The target is a sigma-54 factor interaction domain-containing protein from Methylocucumis oryzae, possibly just one domain of it. Its site is mostly helical and mixes charged and polar side chains with hydrophobic patches.

Target sequence: MFTVILPPLRERREDIIPLAKFFLDKHAREFGFGYQGMAQDAEQCLMAYPWPGNVRELENMMERAIVLSGGKTVEIEHLPADILEDKQTKQAPTLQQNLLDTGLNLQVEQLEKRLIQEALNKTGDNKAKAAQLLAISERSLWYKIKKYF

Starting minibinder, 85 residues: QDHDVSPNELLWISAKLIKRVRKEGITSRKEFLRLIRRMREEAYNPDEKEAYRMVERVVKEDGMSLEEALEFLKELARFIQEALQ

The predicted pose of the binder on its target:
Amino acid sequence: MFTVILPPLRERREDIIPLAKFFLDKHAREFGFGYQGMAQDAEQCLMAYPWPGNVRELENMMERAIVLSGGKTVEIEHLPADILEDKQTKQAPTLQQNLLDTGLNLQVEQLEKRLIQEALNKTGDNKAKAAQLLAISERSLWYKIKKYF
Amino acid sequence: QDHDVSPNELLWISAKLIKRVRKEGITSRKEFLRLIRRMREEAYNPDEKEAYRMVERVVKEDGMSLEEALEFLKELARFIQEALQ
């Protein structure tokens, strides 16, 4: 058995961006997406992060990023909140804690409403089929409809 | 009980599950549920773990076949992707 001992990514930071780009390209191909690159501010976030999960964590983060970007340029918003918080404590106004919390909750509610509405549209307002399409019980669908409408 | 799960996590774990079913040649509902449990155990953060738990619960409670579960995940991922644009 042959063992190669490599330092953790935090001790070889020059490898972070080349590996990130490699993983983005690899996973874009596997998902059937094009790959348009990564924004410079996103690269700076990767460089600042301590990588406690090392190369495996980097690959997971890049796989997630390519899915969220849909194969378009990977932007800072496609990275986990943990890495954004580590980048800087002086955030742009769009990342203010109160605004971010309010915006996320609103987006989650809007998304849930859209999913329910789309399922009802596709099934001609048939709640049983809509619940099946959404993979929830009819009781859960009824609760969500009551909650939002 | 339903728990709030980030749309981002649902999107990416849905895509990841579809990819892993293809790569591992999974052909049965039973194998698929085991895959979900394994990926949940391997997940790096609590939000990702909860997304897997929600998908597992939905597939189990609604009695989905493998084909139905994969179609659900594809439609869910597409729907979230469009909503985030």
């Amino acid at each position: 058995m042959f063992t190669v001992i490599l330092p953790p990514l935090r001790e070889r930071r020059e490898d972070i961006i080349p590996l990130a780009k490699f993983f983005l390209d690899k996973h874009a191909r596997e998902f059937g997406f094009g790959y348009q690159g990564m924004a410079q501010d996103a690269e700076q976030c990767l460089m600042a992060y301590p990588w406690p999960g090392n190369v495996r964590e980097l690959e997971n983060m890049m796989e997630r990023a390519i899915v969220l970007s849909g194969g378009k340029t990977v932007e800072i918003e496609h990275l986990p909140a943990d890495i954004l918080e580590d980048k800087q404590t002086k955030q742009a106004p769009t990342l203010q804690q109160n605004l971010l919390d309010t915006g996320l909750n609103l987006q989650v509610e809007q998304l849930e409403k859209r999913l329910i509405q789309e399922a009802l549209n596709k099934t001609g307002d048939n709640k049983a089929k809509a619940a099946q399409l959404l993979a929830i019980s009819e009781r859960s669908l009824w609760y969500k409809i009551k909650k939002y409408f | 009980q339903d728990h709030d799960v980030s749309p981002n996590e649902l999107l990416w774990i849905s895509a990841k599950l579809i990819k892993r079913v293809r790569k591992e040649g999974i052909t049965s509902r039973k194998e698929f549920l085991r895959l979900i449990r394994r990926m949940r155990e391997e997940a790096y953060n609590p939000d990702e773990k909860e997304a897997y738990r929600m998908v597992e619960r939905v597939v189990k409670e609604d009695g989905m076949s493998l084909e139905e579960a994969l179609e659900f995940l594809k439609e869910l991922a597409r729907f979230i992707q469009e909503a985030l644009q």

All structures and binding effects here are computed; none is measured.

At the start, binder helix 1 lays N8, L11, W12 and A15 across target F31, N60, E63, R64, V67 and L68, while its E9, K16 and K19 form salt bridges. Binder loop residue Y44 reaches target R56 and N60, and helix 4 meets target L111, R114, L115 and E118. Each mutant is built on, and compared with, the best design so far, called the parent.

L11Y+K16R, against the target: a predicted improvement on the parent. In helix 1, Y11 keeps the leucine's contact with target V67 but not L68, and R16 retains the lysine's hydrogen bond to target N60 and salt bridge to E63. The pose shifts, pairing binder R20 with target E63 and easing a like-charge encounter between binder R78 and target K122. Better charge matching may explain the gain, though neither substitution can be credited alone. Both carry forward.

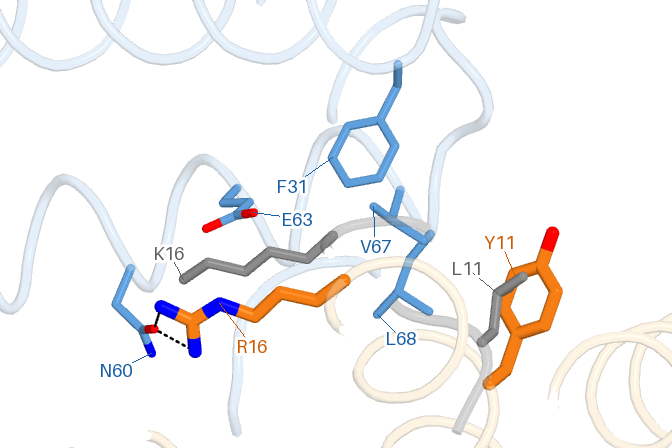
K16R and L11Y near target F31, N60, E63, V67 and L68, with old side chains gray, new ones orange and target residues blue. Throughout, dashed lines are the polar contacts of just the one model drawn; the text follows the consensus of the predictions, so the two can differ.

If S6N+W12Y were made, binding would probably be severely compromised. In the parent, loop residue S6 only grazes target N105, whereas W12 in helix 1 rests against target N60, E63, R64 and V67. The mutant cannot be placed reliably, so the smaller ring is only a suspect.

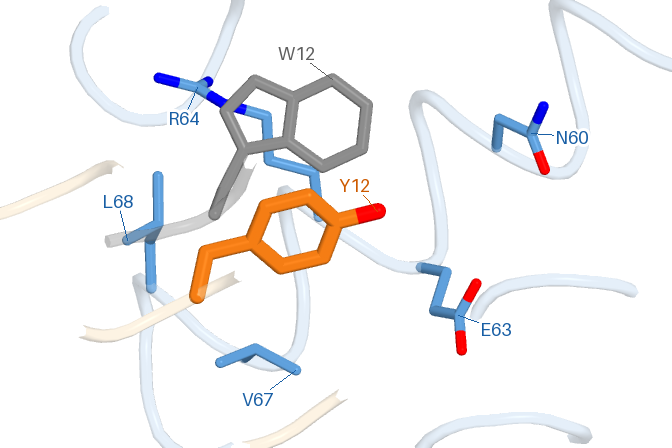
W12Y beside target N60, E63, R64, V67 and L68.

Mutant W12N+E48L, modelled against the target: a large loss in affinity. It removes the broad indole of W12 and the helix 3 carboxylate that hydrogen-bonds to target N60. Asparagine offers little packing surface and leucine no polar group, but no dependable pose emerges, and their effects cannot be separated.

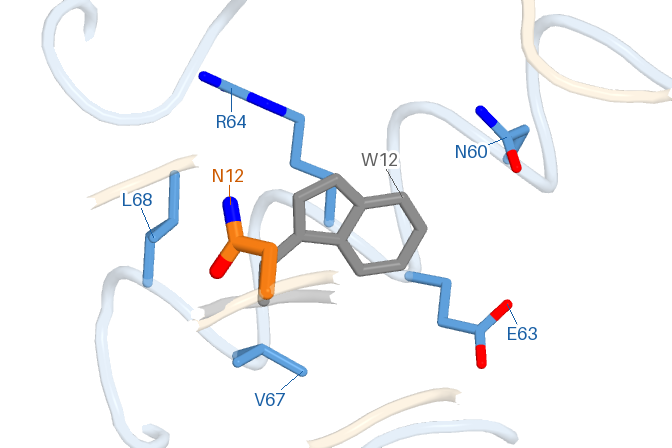
W12N, laid onto the parent's pose, with target N60, E63, R64, V67 and L68.

Swap in W12Y alone and the design is predicted to end up a far weaker binder. Tyrosine still meets target E63, R64 and V67 but leaves N60. The pose moves, parting binder R20 from target E63, and binder R22 and K23 from target E30. The larger indole seems to seat helix 1 so that these more distant contacts can form.

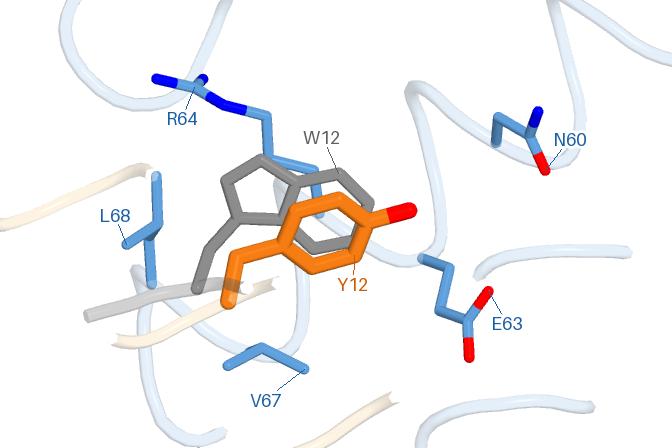
W12Y among target N60, E63, R64, V67 and L68.

With Y44F+L76R, the mutant likely ranks above the parent as a binder. Without its hydroxyl, loop residue 44 gives up a hydrogen bond to target R56 and contact with G53, yet still lies on R56, E57 and N60. In helix 4, L76 has no lasting partner, while R76 reaches target L133 and A135, plausibly through its long aliphatic stem. A shifted pose also brings binder L10 and M54 to target A135, and binder V58 to target Q132. This wider footprint may account for the gain, and the pair joins the parent.

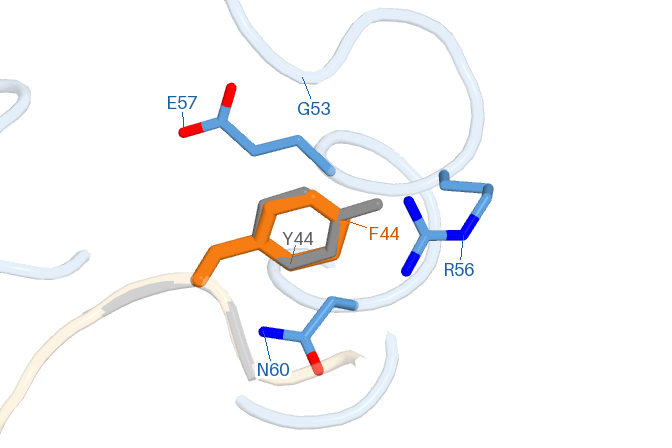
Y44F, with the old binder laid onto the new pose, near target G53, R56, E57 and N60.

When F44K+F79L is applied, binding is expected to weaken sharply. The parent's F44 covers target R56, E57 and N60, and its F79, in helix 4, covers target L115, E118, A119 and L134. Lysine could be repelled by target R56, and leucine could underfill the hydrophobic patch, but there is no trustworthy pose to check either idea.

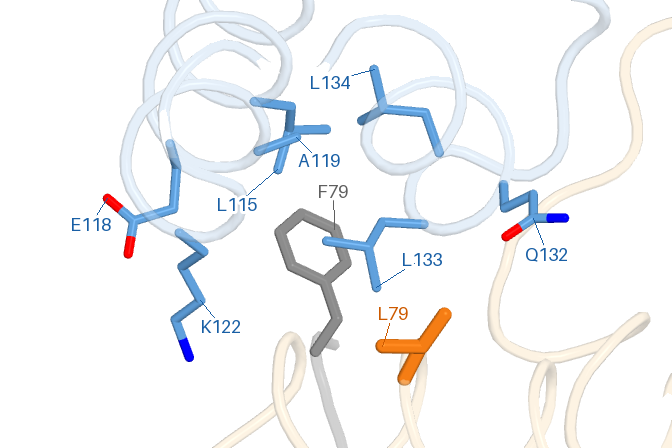
F79L with target L115, E118, A119, K122, Q132, L133 and L134.

W12Y, on the updated parent: a large predicted regression. Position 12 again loses target N60, binder R20 loses its salt bridge to target E63, and binder K19 and R22 give up contacts with target E30. The wider footprint apparently cannot compensate.

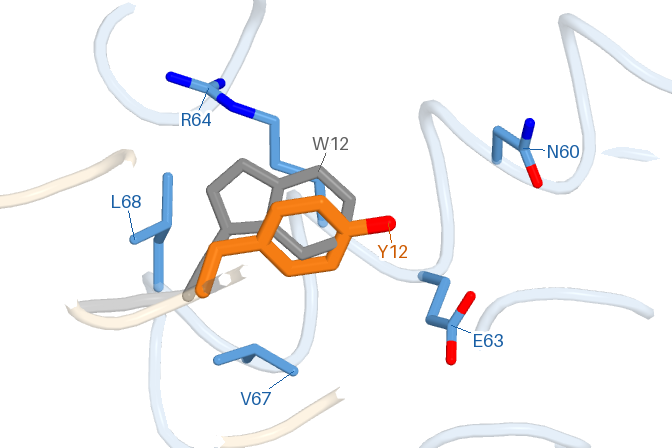
W12Y facing target N60, E63, R64, V67 and L68.

If R16I+F44Y were made, binding would be expected to suffer badly. I16 touches target F31 and E63 but cannot reproduce the arginine's hydrogen bond to N60 or its salt bridge. Y44 adds contact with target G53, while binder W12 slips from target N60 and E63 toward L68. Since earlier parents accommodate Y44, the loss of a polar anchor at 16 is the likelier cause.

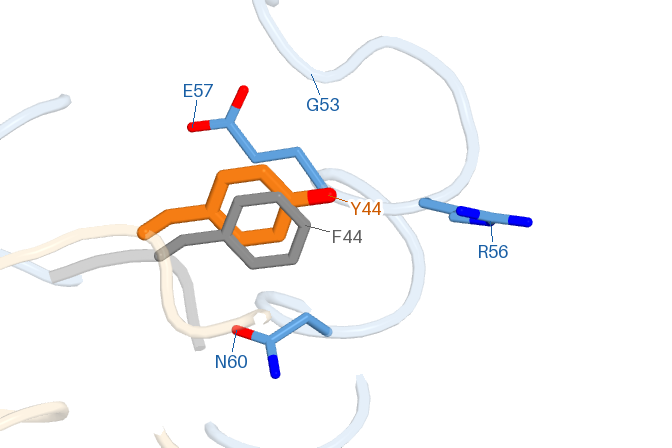
F44Y beside target G53, R56, E57 and N60.

Mutant R22Q+R76V, modelled against the target: a loss in affinity. In helix 1, Q22 drops the arginine's hydrogen bond to the backbone of target E30. V76 merely brushes target L133 and no longer meets A135. Both replacements may be too short, though their shares in the loss are unknown.

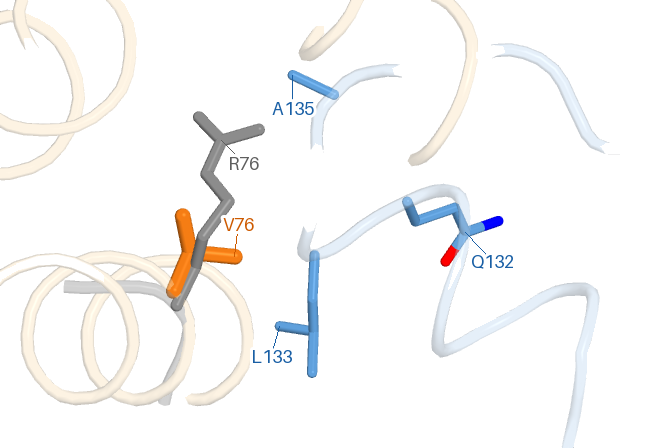
R76V near target Q132, L133 and A135.

Swap in E48Q and the computed result is a weaker binder. The amide still hydrogen-bonds to target N60, but binder R16 no longer does, and binder R22 and R76 lose contacts with target E30 and L133, respectively. The negative charge at 48 may help hold R16 in place, which a neutral group of similar shape would do less well.

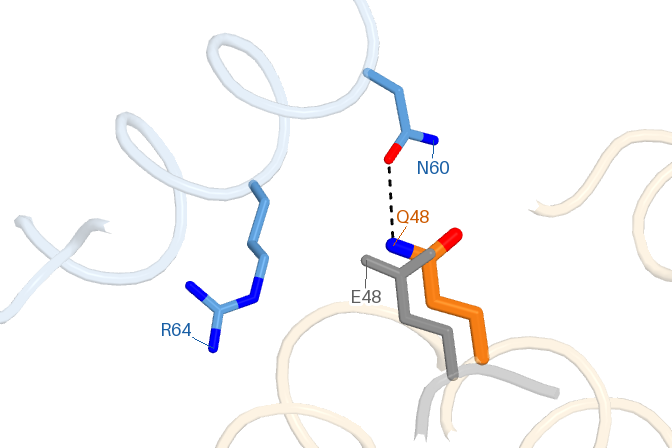
E48Q with target N60 and R64.

With D4N+E48H, predicted binding ranks far below the parent's. In the binder's N-terminal loop, N4 escapes the like charge of target E112 but forfeits a hydrogen bond to S140. H48 loses the bond to target N60 and only skims R64, and binder W12 also leaves target N60. This fits a need for glutamate at 48, although D4N may contribute.

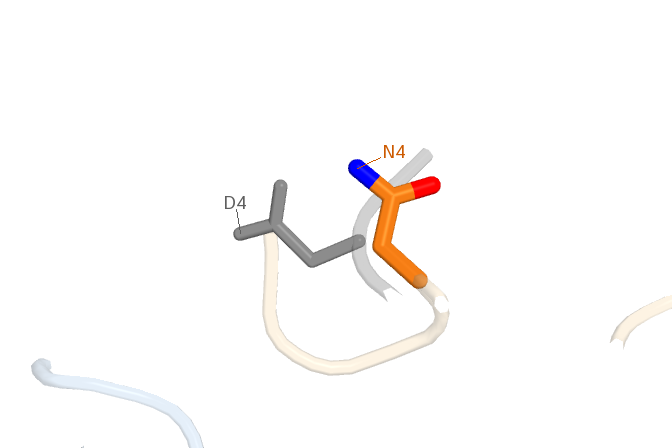
D4N, with the old binder laid onto the new pose and no target residue close enough to draw.

When D2S is applied, modelled binding should persist about unchanged. This loop position lets go of target S137, binder L10 leaves target A135, and binder R76 leaves target L133. These contacts appear dispensable, but with no gain the parent keeps D2.

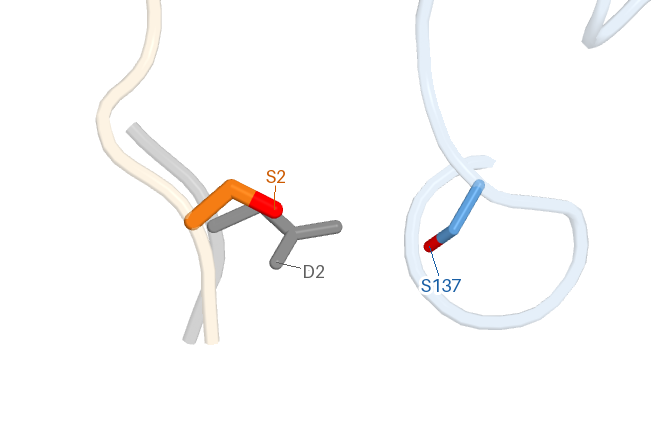
D2S next to target S137.

F44Y+F72S, against the target: a predicted regression from the parent. Y44 regains target G53 and the hydrogen bond to R56 but leaves N60. In helix 4, serine abandons the phenylalanine's contact with target Q132, which binder V58 also loses. The restored hydrogen bond seems insufficient to repay the lost packing.

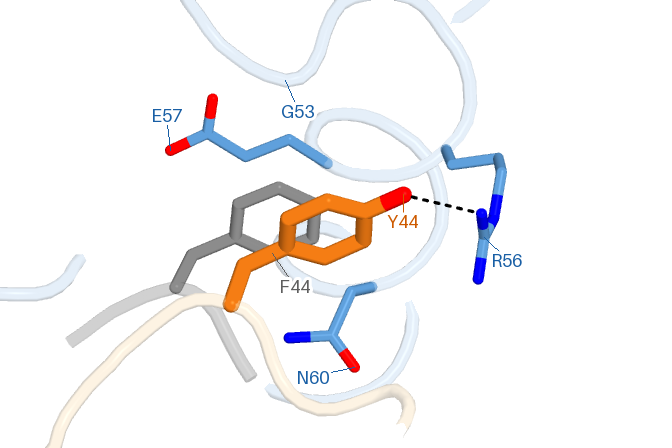
F44Y among target G53, R56, E57 and N60.

If A15M were made, binding would probably improve, by the prediction. Alanine in helix 1 scarcely reaches target F31 and V67, whereas methionine settles against both. Its flexible, nonpolar chain likely fills spare room over this hydrophobic patch. Binder R76 loses target L133, again with no evident penalty. A15M carries forward.

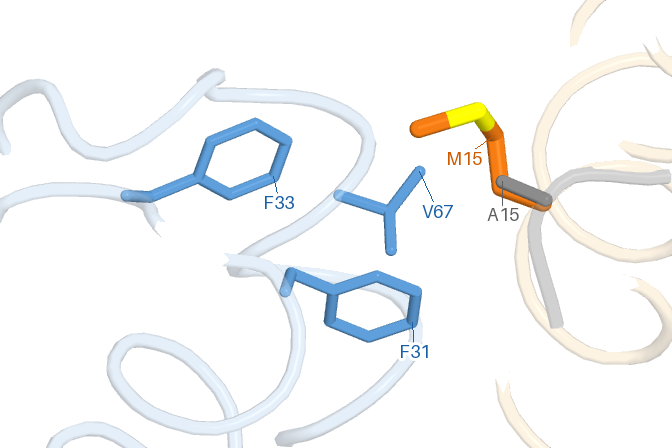
A15M with target F31, F33 and V67.

Mutant W12Y, modelled with M15 in place: a large loss in affinity. Tyrosine hydrogen-bonds to target N60 instead of lying against it, while binder R16 loses its own bond there and binder R20 separates from target E63. A new hydrogen bond seems a poor exchange for the indole's surface.

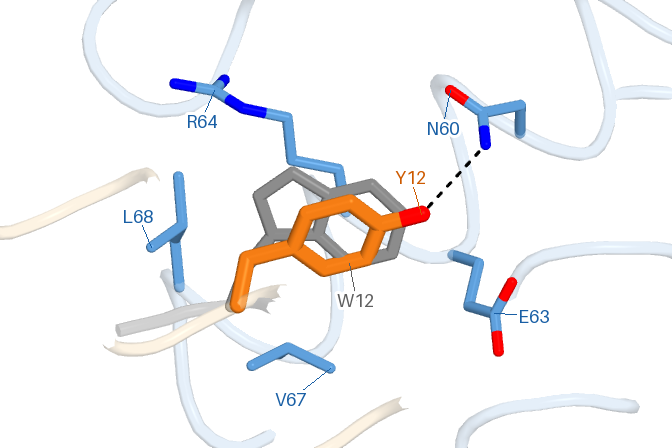
W12Y near target N60, E63, R64, V67 and L68.

Swap in N8F+W12Y and the expected result is a much weaker binder. Near the start of helix 1, F8 keeps the asparagine's contact with target L68 and adds V108 and L111. However, binder Y12 and E48 both lose target N60, and the binder's R20 salt bridge breaks. The extra packing does not rescue W12Y, and N8F alone remains untested.

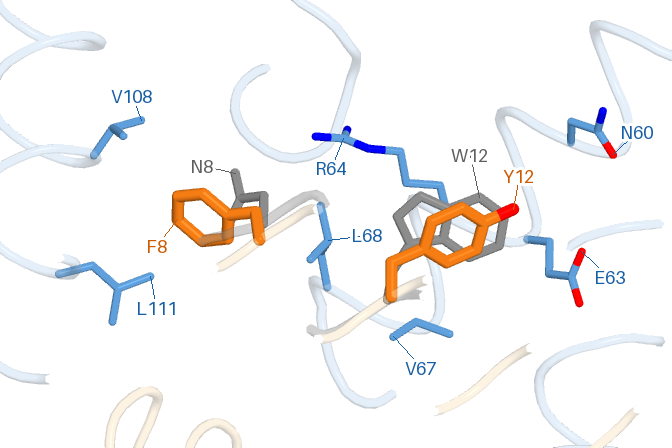
W12Y and N8F with target N60, E63, R64, V67, L68, V108 and L111.

With W12Y+R78E, the mutant is predicted to rank far below the parent as a binder. Position 78 in helix 4 has no stable target partner with either charge. Y12 again hydrogen-bonds to target N60 as binder R16 loses that bond and binder R20 its salt bridge, so W12Y probably suffices to explain the drop.

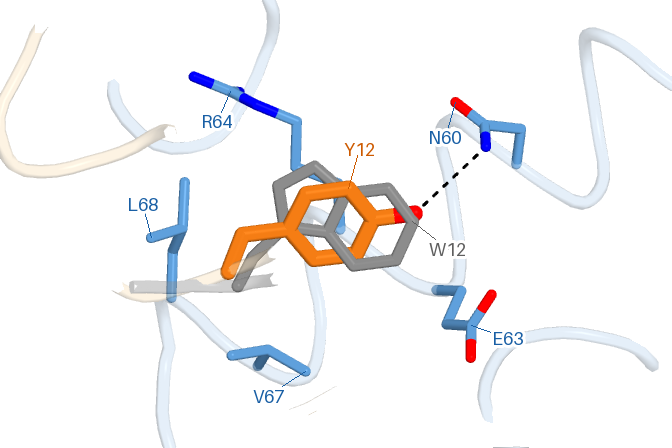
W12Y alongside target N60, E63, R64, V67 and L68.

When Y11S is applied, modelled binding should weaken. Serine loses the tyrosine's hold on target V67. Binder D4 and E75 pick up target I136 and K122, respectively, but apparently cannot replace a bulky side chain over that hydrophobic spot. The parent keeps Y11.

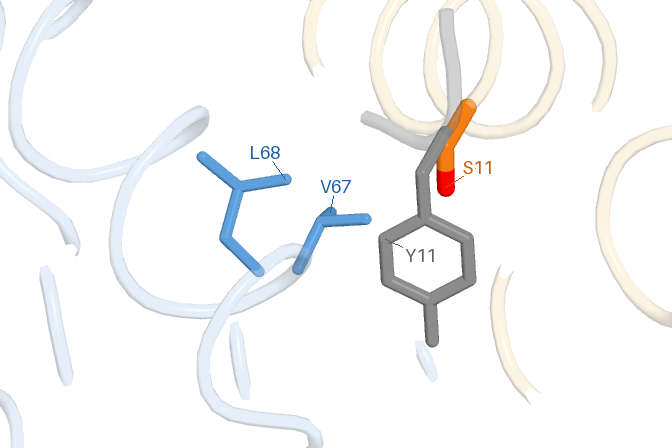
Y11S beside target V67 and L68.

The best design is L11Y+A15M+K16R+Y44F+L76R, predicted to bind far better than the start, with a confidently modelled interface.

Final sequence: QDHDVSPNELYWISMRLIKRVRKEGITSRKEFLRLIRRMREEAFNPDEKEAYRMVERVVKEDGMSLEEALEFLKERARFIQEALQ

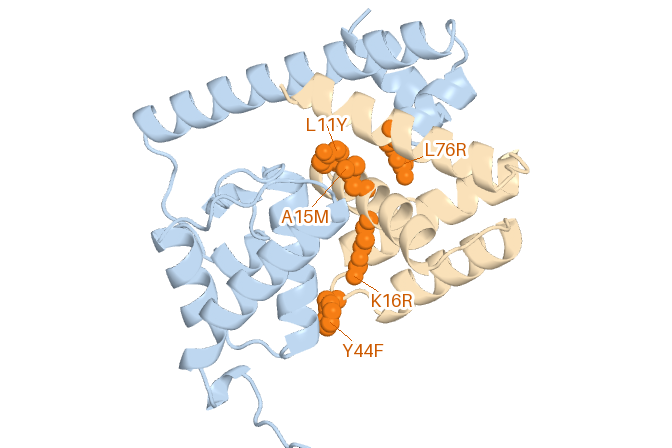
The whole final complex, target pale blue and binder pale orange, with side chains that differ from the start as orange spheres.

The predictions favor a helix 1 built around tryptophan at 12, spanning target N60, E63, R64 and V67. Beside it they favor bulk at binder 11 and methionine at 15, over target V67 and F31. Positive side chains at binder 16, 19, 20 and 23 complement target E63 and E30, while binder E9 pairs with target R64 and binder E48 hydrogen-bonds to target N60. Aromatic rings look useful at binder 44, against target R56 and E57, at binder 72, against target Q132, and at binder 79, over target L115 and L134, though that evidence comes only from paired substitutions. Binder R76 likewise arrives in a pair and lacks a steady contact in the final model, so its own value is uncertain.

The clearest things to avoid are tyrosine at binder 12, serine at 11 and neutralizing E48. Paired substitutions also caution against removing the binder's arginine at 16 or trading its interface rings for smaller or charged side chains.